Mutating an antibody Fv against the Sm domain of LSM12 homolog B

The target is the Sm domain of protein LSM12 homolog B from Danio rerio: APGPGEYFSVGSHVSCLTCLGQRLQGEVVAFDYPSKMLTLKCAPSSGKPNLSDVMLVNLAYVSEVDII

The starting Fv, with its heavy (H:) and light (L:) chains each numbered sequentially, is: VH: QVQLVQSGAEVKKPGASVKVSCKAFGYISTNQPVHWVRQAPGQGLEWVGWIRFDDGKTNYAQKFQGRVTMTRDTSISTAYMELSRLRSDDTAVYYCARVVPGETIRIIWGQGTMVTVSS VL: DIQMTQSPSSVSASVGDRVTIACRASESIIFFLNWYQQRPGKAPQLLIYAADELQSGVPSRFSGSGSGTDFTLTINSLQPEDFATYYCQQHDGGRRTFGGGTKLEIK

This is the structural model for those sequences.
Amino acid sequence: APGPGEYFSVGSHVSCLTCLGQRLQGEVVAFDYPSKMLTLKCAPSSGKPNLSDVMLVNLAYVSEVDII
Amino acid sequence: QVQLVQSGAEVKKPGASVKVSCKAFGYISTNQPVHWVRQAPGQGLEWVGWIRFDDGKTNYAQKFQGRVTMTRDTSISTAYMELSRLRSDDTAVYYCARVVPGETIRIIWGQGTMVTVSS
Amino acid sequence: DIQMTQSPSSVSASVGDRVTIACRASESIIFFLNWYQQRPGKAPQLLIYAADELQSGVPSRFSGSGSGTDFTLTINSLQPEDFATYYCQQHDGGRRTFGGGTKLEIK
Repeated sequence: APGPGEYFSVGSHVSCLTCLGQRLQGEVVAFDYPSKMLTLKCAPSSGKPNLSDVMLVNLAYVSEVDII
Repeated sequence: QVQLVQSGAEVKKPGASVKVSCKAFGYISTNQPVHWVRQAPGQGLEWVGWIRFDDGKTNYAQKFQGRVTMTRDTSISTAYMELSRLRSDDTAVYYCARVVPGETIRIIWGQGTMVTVSS
Repeated sequence: DIQMTQSPSSVSASVGDRVTIACRASESIIFFLNWYQQRPGKAPQLLIYAADELQSGVPSRFSGSGSGTDFTLTINSLQPEDFATYYCQQHDGGRRTFGGGTKLEIK
């Protein structure tokens, strides 16, 4: 079984549901265990090529997490 | 402000089915699933499953696969749990619970529904 | 499903005591662990989420710690209202599992 941190390995694709009801999906760029912060690279809202939105997600406020 | 209200107590015979309802009042995000948790008299909490309100997707504990069906009616903000082929060890209080939208994690619970299965 | 083992099953303690309750997961759940308090005849209430985050309105004498598989709930300086049953609950992945509970009784 994966150890701590392997769940959020760089390159993994995850889906998170926040306590505000927002579903966030993307590729893991970074995970900081002490702060519980996950950095996701997501499809750009602008649609421009070679651009990605970067989102910081505080996993303390996430009610669901799935590897996709 | 946000409240979950469940249907009343039920008495059933072994082999029957029971359907418990859970109606939400106030502002609740449709993205958050409704969880069902039961507690037999004098025993601990046992997760039964969840239903996602917006798309109706379900996830059941392995123990209840094949006997539980969860549904919802979005027009009246109500979730349902139906348990079939009842046995005496299904006697329990059945709770619904939900994450309430907000800046932090906050969970609200229904008042519980006592289901008694006896011959 | 992930099994949650909670110990002890009961504790007898006095007002003012420090109590520690343990919860162990059968596989790593990182910090996806909640603690609930349940008073007799009532639905459970969330105390701690994400292993160590206090729910709004919960007194600071409650604290949570641990990660991976081993978690602890600590209650410093017990008060009369703290005599209840405590449950841990994991939420890693799609399914949930509760610990067996710890009943905290007045000595």

Every structure and binding effect described here is a computed prediction, and none has been measured.

Step 1. Q: L:F31D puts aspartate in place of a CDR-L1 phenylalanine that rests against target F31, Y33, K36 and L59. Is this variant a predicted improvement over the starting design? A: No, it is a large step backward, and the starting design remains the current lead. The model cannot place the variant on the target with confidence, so its contacts are uncertain. A small, charged side chain is probably a poor substitute for a ring on this largely nonpolar patch.

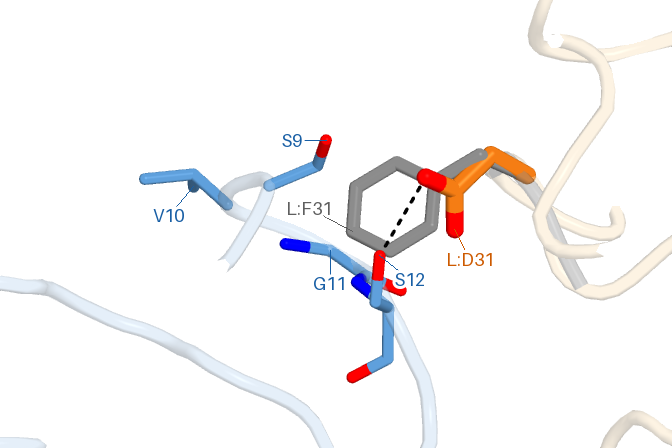
L:F31D, with the old binder laid onto the new pose, showing the old side chain in gray, the new one in orange and target S9, V10, G11 and S12 in blue. The close-ups each come from a single predicted structure, whose polar contacts are dashed; the discussion ignores those that don't recur across predictions.

Step 2. Q: L:F31L replaces the same ring, among target F31, Y33, K36 and L59, with leucine. Does it cost us anything in predicted binding? A: Yes, some binding is lost, and the phenylalanine stays. Leucine still reaches target Y33, K36 and L59 but misses target F31, and several heavy-chain contacts rearrange. This suggests that nonpolar character alone is not enough, and that the size or aromatic face of the ring matters.

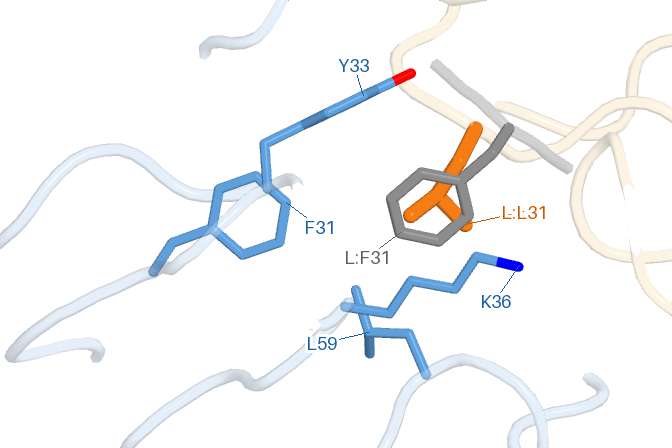
L:F31L with target F31, Y33, K36 and L59.

Step 3. Q: H:G102S adds a small side chain in CDR-H3, where glycine forms a backbone-to-backbone hydrogen bond with target C19. Could you say whether the change is predicted to favor binding? A: Yes, slightly, and it joins the current lead. Serine keeps the same bond and adds no contact. It may restrain a flexible loop, but the contacts themselves do not explain the gain.

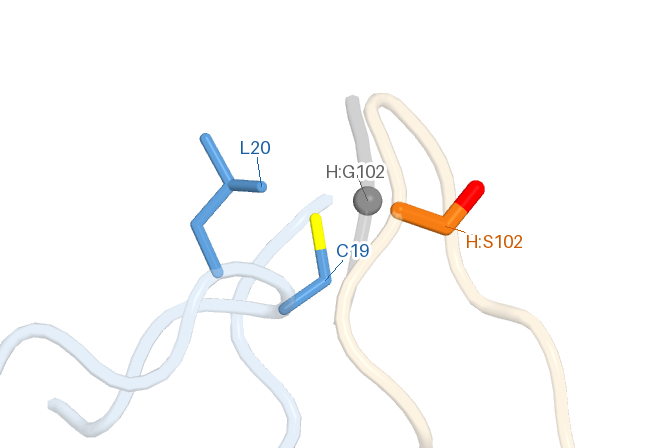
H:G102S with target C19 and L20.

Step 4. Q: H:I105L moves the branch point of a CDR-H3 side chain that lies against target Y61 and S63. Does it weaken or strengthen the modelled grip? A: It weakens it, so isoleucine is kept. Leucine touches target C19 and S63 but not Y61, and H:V99 loses contact with target S63. Since the two side chains are alike in size and chemistry, shape is the likely cause.

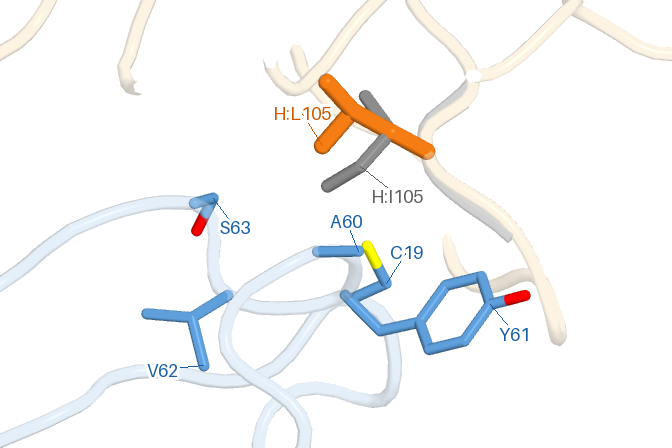
H:I105L with target C19, A60, Y61, V62 and S63.

Step 5. Q: Consider H:Q32L in CDR-H1, where glutamine touches target L17 and hydrogen-bonds to target S63 and the backbone of target T18. Does it raise, lower or preserve predicted binding? A: It lowers it, and the mutation is dropped. Leucine lies against target L17 and G21, but its side chain cannot form hydrogen bonds. Its packing seems too modest to repay that loss, even though H:R52 gains salt bridges to target E64 and D66.

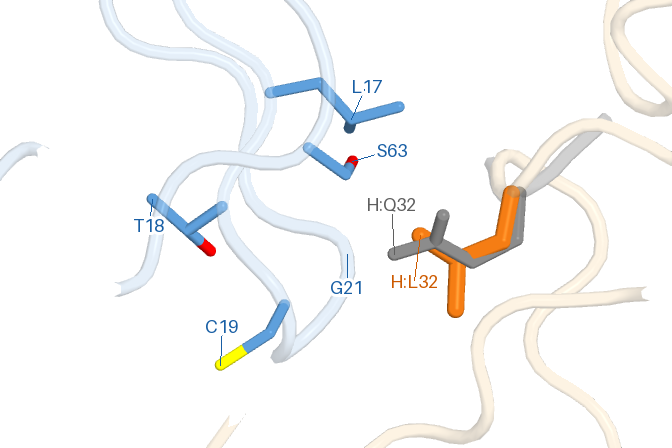
H:Q32L with target L17, T18, C19, G21 and S63.

Step 6. Q: H:I105D puts an acid where the CDR-H3 isoleucine meets target Y61 and S63. Is this variant expected to bind better than the current lead? A: No, it is a step backward, and the lead stands. Aspartate finds no lasting contact with the target, and neighboring H:T104 lets go of target Y61, although other loop residues reach target C19 and L20. A carboxylate is costly to strip of water, and this site probably offers no partner to compensate.

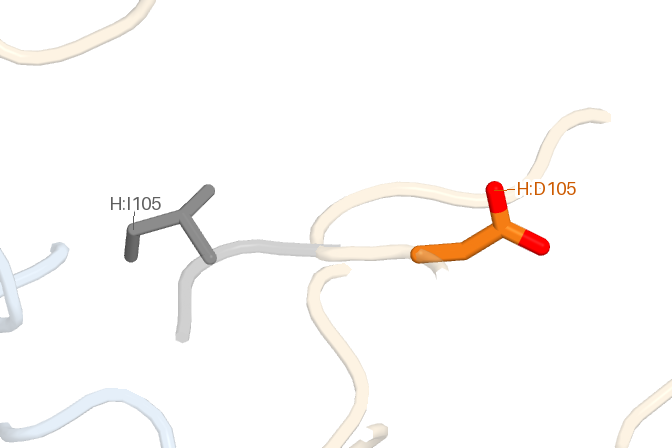
H:I105D, with the old binder laid onto the new pose and no target residue near enough to be drawn.

Step 7. Q: H:N31G removes a CDR-H1 side chain that touches target L17 and G21 and hydrogen-bonds to the latter's backbone. Does it cost us any predicted binding? A: No, binding holds at about the same level, and the current lead is unchanged. Glycine only grazes target L17, while L:S28 gains contact with target G3 and P4. Either the asparagine's bond is worth little, or changes elsewhere offset its loss.

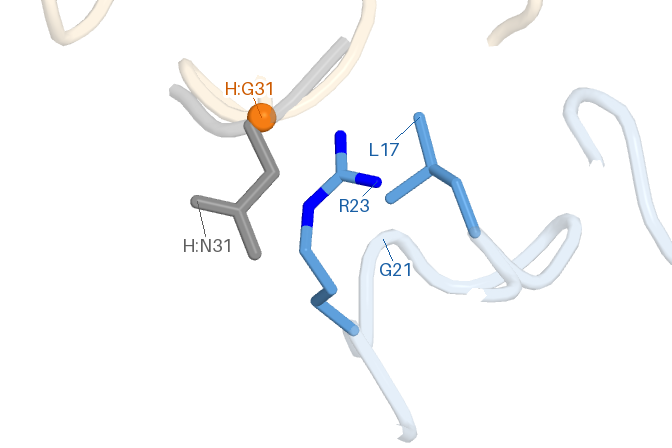
H:N31G with target L17, G21 and R23.

Step 8. Q: L:A50N enlarges a CDR-L2 alanine that sits against target K36 and A60 and hydrogen-bonds to that lysine through its backbone. Is this a favorable change for predicted binding? A: It is neutral, and alanine stays. Asparagine keeps the backbone bond and adds a hydrogen bond to the backbone of target L59. However, the alanine's packing disappears and L:Y49 leaves target A60 and Y61, so the gains and losses may cancel.

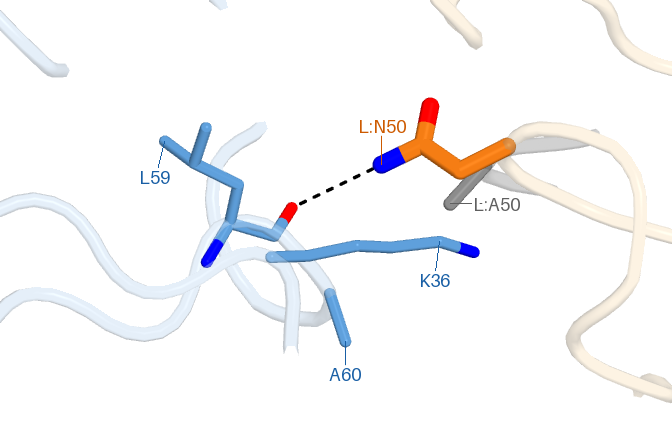
L:A50N with target K36, L59 and A60.

Step 9. Q: L:G94H puts histidine in CDR-L3, where glycine only brushes target D66. Could you advise whether the computed grip weakens or strengthens? A: It strengthens slightly, and the mutation is carried forward with H:G102S. Histidine lies against target D66 and hydrogen-bonds to it. The likely benefit is that a polar ring can reach and donate a hydrogen bond to an acid that glycine leaves almost unused.

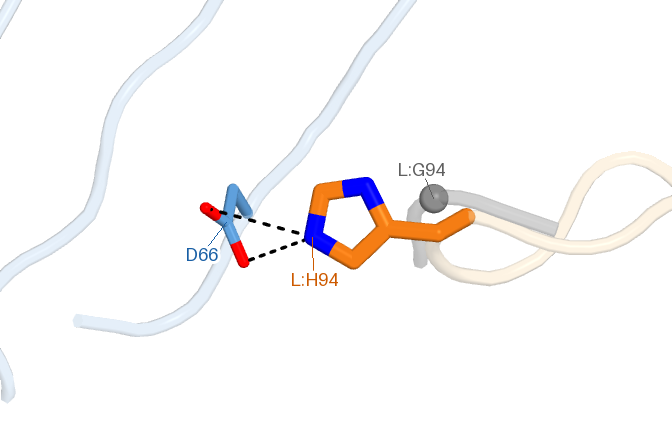
L:G94H with target D66.

Step 10. Q: Consider L:D52Y, which replaces a CDR-L2 aspartate that forms a salt bridge with target K36. Does it raise, lower or preserve modelled binding? A: It lowers it, so aspartate is retained. Tyrosine touches target K36 and hydrogen-bonds to it, but the charge pairing is gone, and framework residue L:S67 no longer rests on target Y33. A neutral hydroxyl is probably a weaker partner for this lysine than a carboxylate.

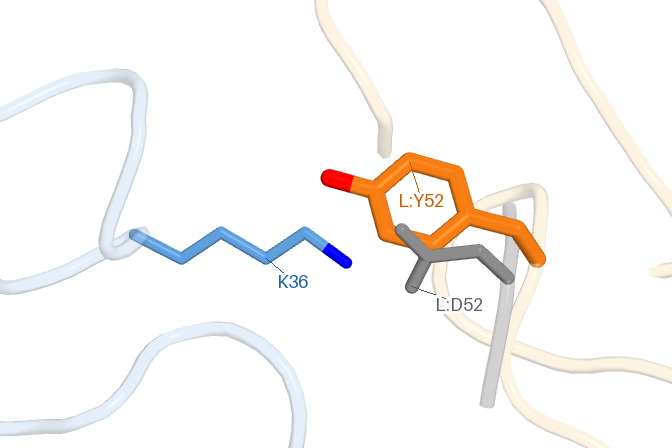
L:D52Y with target K36.

Step 11. Q: L:E53D shortens the neighboring CDR-L2 acid, which also pairs with target K36. Is the variant a predicted improvement over the current lead? A: No, it is on par and is not adopted. Aspartate maintains the salt bridge, though some packing on target L59, Y61 and S63 is lost elsewhere. The flexible lysine side chain can presumably meet an acid of either length.

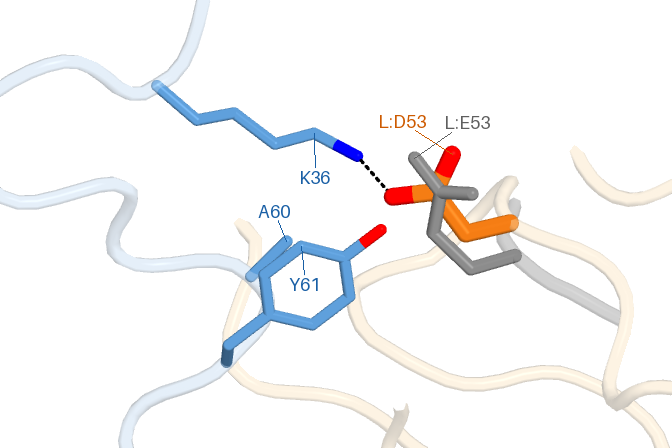
L:E53D with target K36, A60 and Y61.

Step 12. Q: H:T104D brings a charge to a CDR-H3 position where threonine leans on target Y61. Does it cost anything in expected binding? A: No, binding holds, though without a gain the current lead keeps threonine. Aspartate still leans on target Y61, while light-chain contacts shift from target Y7 toward P4. This position may be more open to water than H:105, which would explain why it accepts an acid.

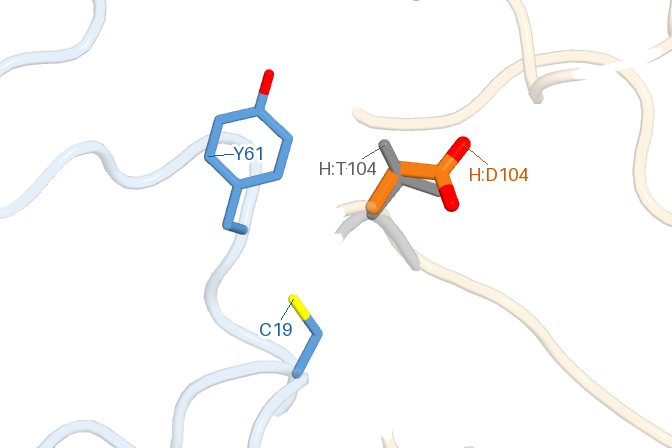
H:T104D with target C19 and Y61.

Step 13. Q: L:F31Q swaps in glutamine for the CDR-L1 ring, which touches target F31, K36 and L59 in the current lead. Would you call this favorable for predicted binding? A: No, it is strongly unfavorable and is discarded. Glutamine touches only target Y33, and H:N31 loses its hydrogen bond to target G21. With aspartate and glutamine both faring far worse and leucine losing less, the patch appears to need a nonpolar side chain, preferably an aromatic one.

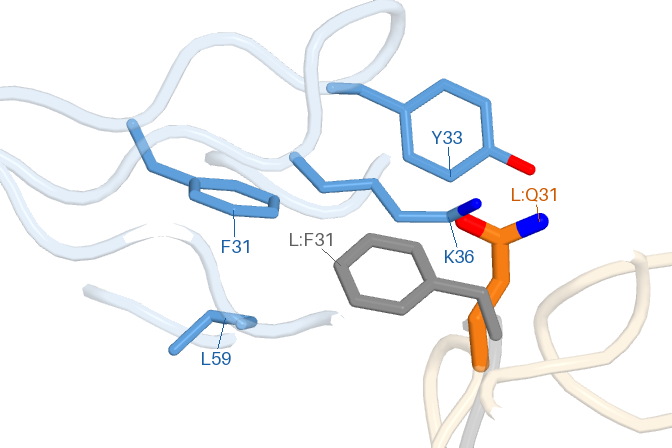
L:F31Q with target F31, Y33, K36 and L59.

Step 14. Q: L:I30W puts tryptophan in CDR-L1, where isoleucine contacts target Y7 and Y33. Does the predicted grip weaken or strengthen? A: It weakens, and isoleucine stays. Tryptophan spreads over target P4, G5, F8, F31 and Y33, hydrogen-bonding to the backbone of target P4 and, through its own backbone, to target Y33. Meanwhile, target Y7 loses its contacts with this position, L:F32 and L:D92. The bulky ring may unsettle the surrounding fit, so touching more residues need not help.

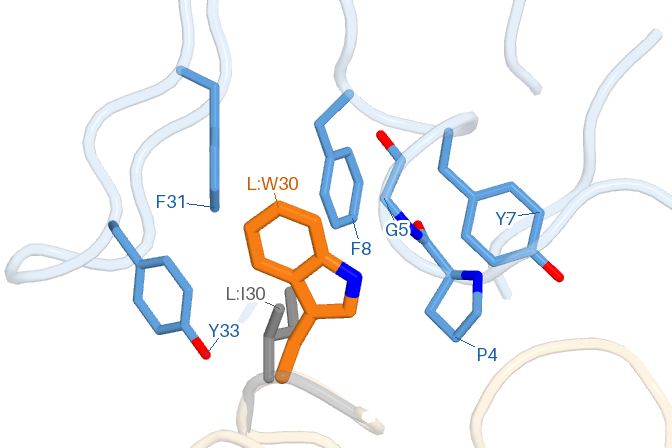
L:I30W with target P4, G5, Y7, F8, F31 and Y33.

Step 15. Q: Consider H:E103L, at a CDR-H3 glutamate that only skims target C19, L20 and Y61. Does it raise, lower or preserve computed binding? A: It preserves it, and the current lead stays as it is. Leucine makes the same faint contacts. Neither side chain engages the target closely, which is probably why trading a charge for a nonpolar group matters so little.

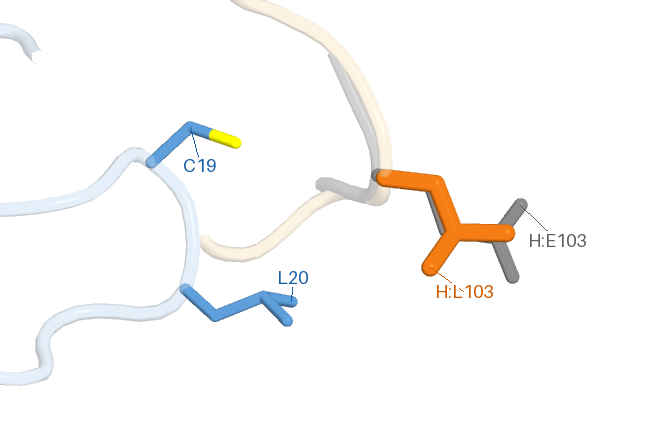
H:E103L with target C19 and L20.

Step 16. Q: H:I105M places an unbranched side chain where the CDR-H3 isoleucine meets target Y61 and S63. Is it expected to improve on the current lead? A: No, it comes out about level and is not kept. Methionine touches target C19 and S63, as leucine does in step 4, so these contacts do not explain why the two fare differently. Its flexibility may allow an easier fit.

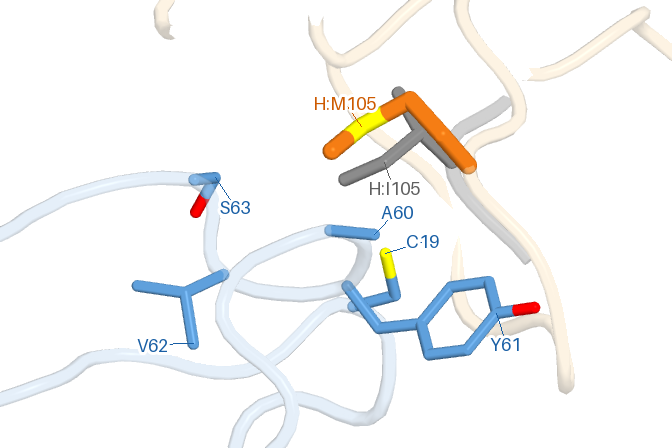
H:I105M with target C19, A60, Y61, V62 and S63.

Step 17. Q: H:Q32F replaces the CDR-H1 glutamine that touches target L17 and hydrogen-bonds to target T18 and S63. Is there a cost in predicted binding? A: No, binding holds, and glutamine remains in the current lead. Phenylalanine gives up the hydrogen bonds but covers target L17, C19, L20 and G21. This broader packing may repay the loss in a way that the smaller leucine of step 5 cannot.

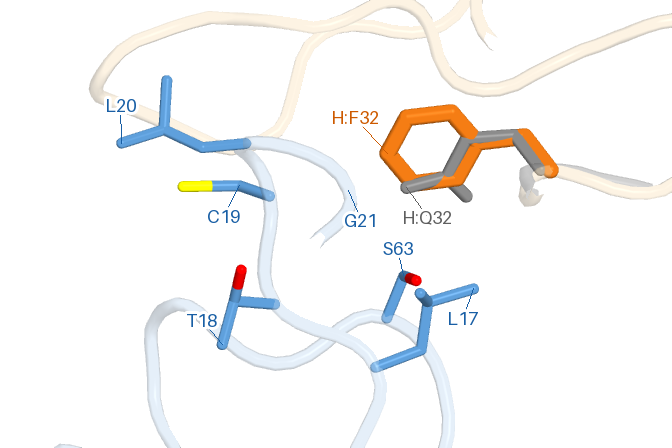
H:Q32F with target L17, T18, C19, L20, G21 and S63.

Step 18. Q: H:D55N neutralizes a CDR-H2 aspartate that has no stable contact with the target. Could you say whether the prediction is favorable for binding? A: Yes, slightly, and the mutation enters the current lead. Asparagine has no stable contact either, but nearby H:R52 now rests against target R23. Any benefit is probably indirect, perhaps because removing the charge frees the binder's arginine to move.

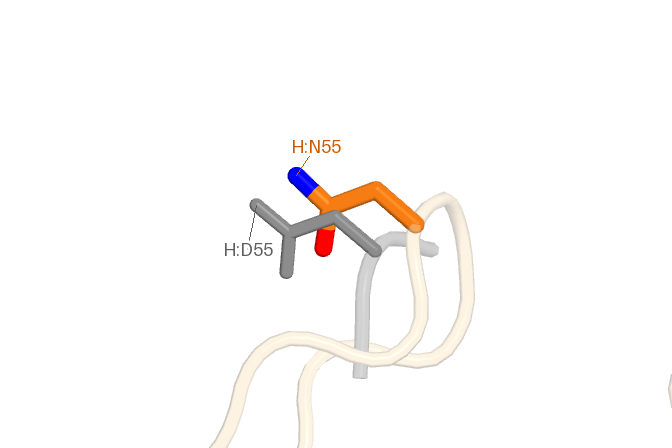
H:D55N, with no target residue near enough to be drawn.

Step 19. Q: H:I105W puts a large aromatic side chain where the CDR-H3 isoleucine touches target Y61 and S63. Does it weaken or strengthen the modelled grip? A: It strengthens it slightly and is kept. Tryptophan lies against target C19 and S63 and hydrogen-bonds to the backbone of target A60. New hydrogen bonds also link L:Y49 to target Y61 and L:H91 to the backbone of target S63, though some packing on target Y7 and E64 is lost. The indole probably helps by combining a broad nonpolar face with a hydrogen-bond donor, which the other side chains tried here lack.

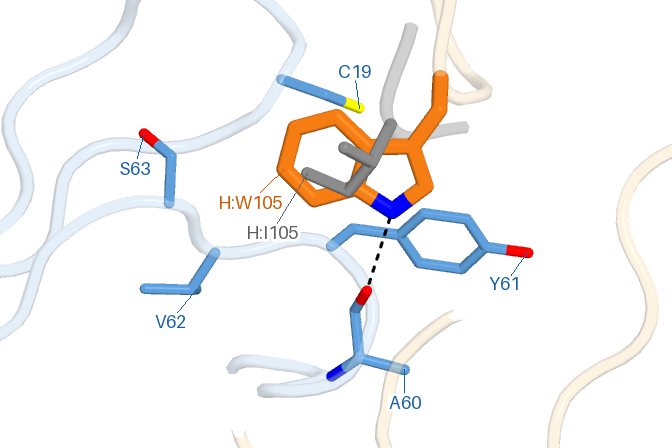
H:I105W with target C19, A60, Y61, V62 and S63.

The best design overall carries H:D55N/H:G102S/H:I105W/L:G94H: VH: QVQLVQSGAEVKKPGASVKVSCKAFGYISTNQPVHWVRQAPGQGLEWVGWIRFDNGKTNYAQKFQGRVTMTRDTSISTAYMELSRLRSDDTAVYYCARVVPSETWRIIWGQGTMVTVSS VL: DIQMTQSPSSVSASVGDRVTIACRASESIIFFLNWYQQRPGKAPQLLIYAADELQSGVPSRFSGSGSGTDFTLTINSLQPEDFATYYCQQHDGHRRTFGGGTKLEIK

Each of these mutations brings only a slight gain, yet together they give a design predicted to bind far better than the starting Fv. Confidence in its modelled interface is moderate.

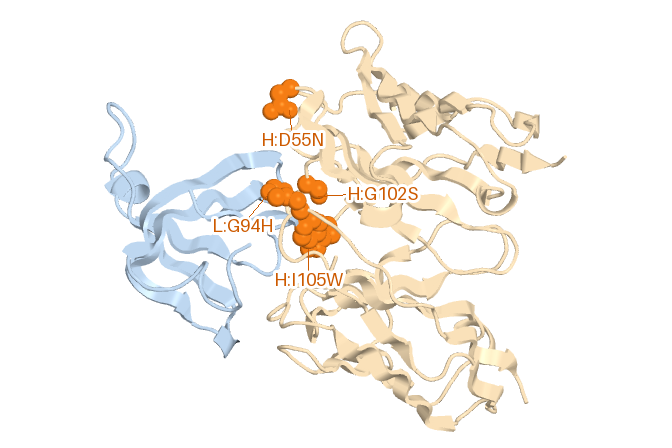
The whole final complex, with the target in pale blue, the binder in pale orange and the side chains that differ from the start as orange spheres.

What does this target want from a binder? The predictions most clearly favor phenylalanine at L:31, set against target F31, Y33, K36 and L59, with isoleucine preferred to tryptophan beside it at L:30. They also favor an acid at L:52 to pair with target K36, while either acid serves at L:53. At L:94, a histidine that hydrogen-bonds to target D66 adds a little.

In the heavy chain, the predictions favor a nonpolar side chain of suitable shape at H:105, facing target C19 and S63. Tryptophan, which also bonds to the backbone of target A60, does slightly better than isoleucine, and methionine about matches isoleucine. H:32 accepts either glutamine's hydrogen bonds or phenylalanine's broad packing. Serine at H:102 and asparagine at H:55 give small gains that are probably indirect, while H:31, H:103, H:104 and L:50 each tolerate the one substitution tried.

Above all, the predictions argue against a polar or acidic residue at L:31. They also disfavor leucine at L:31, H:32 or H:105, aspartate at H:105, the bulk of tryptophan at L:30, and trading the salt bridge at L:52 for a tyrosine's hydrogen bond.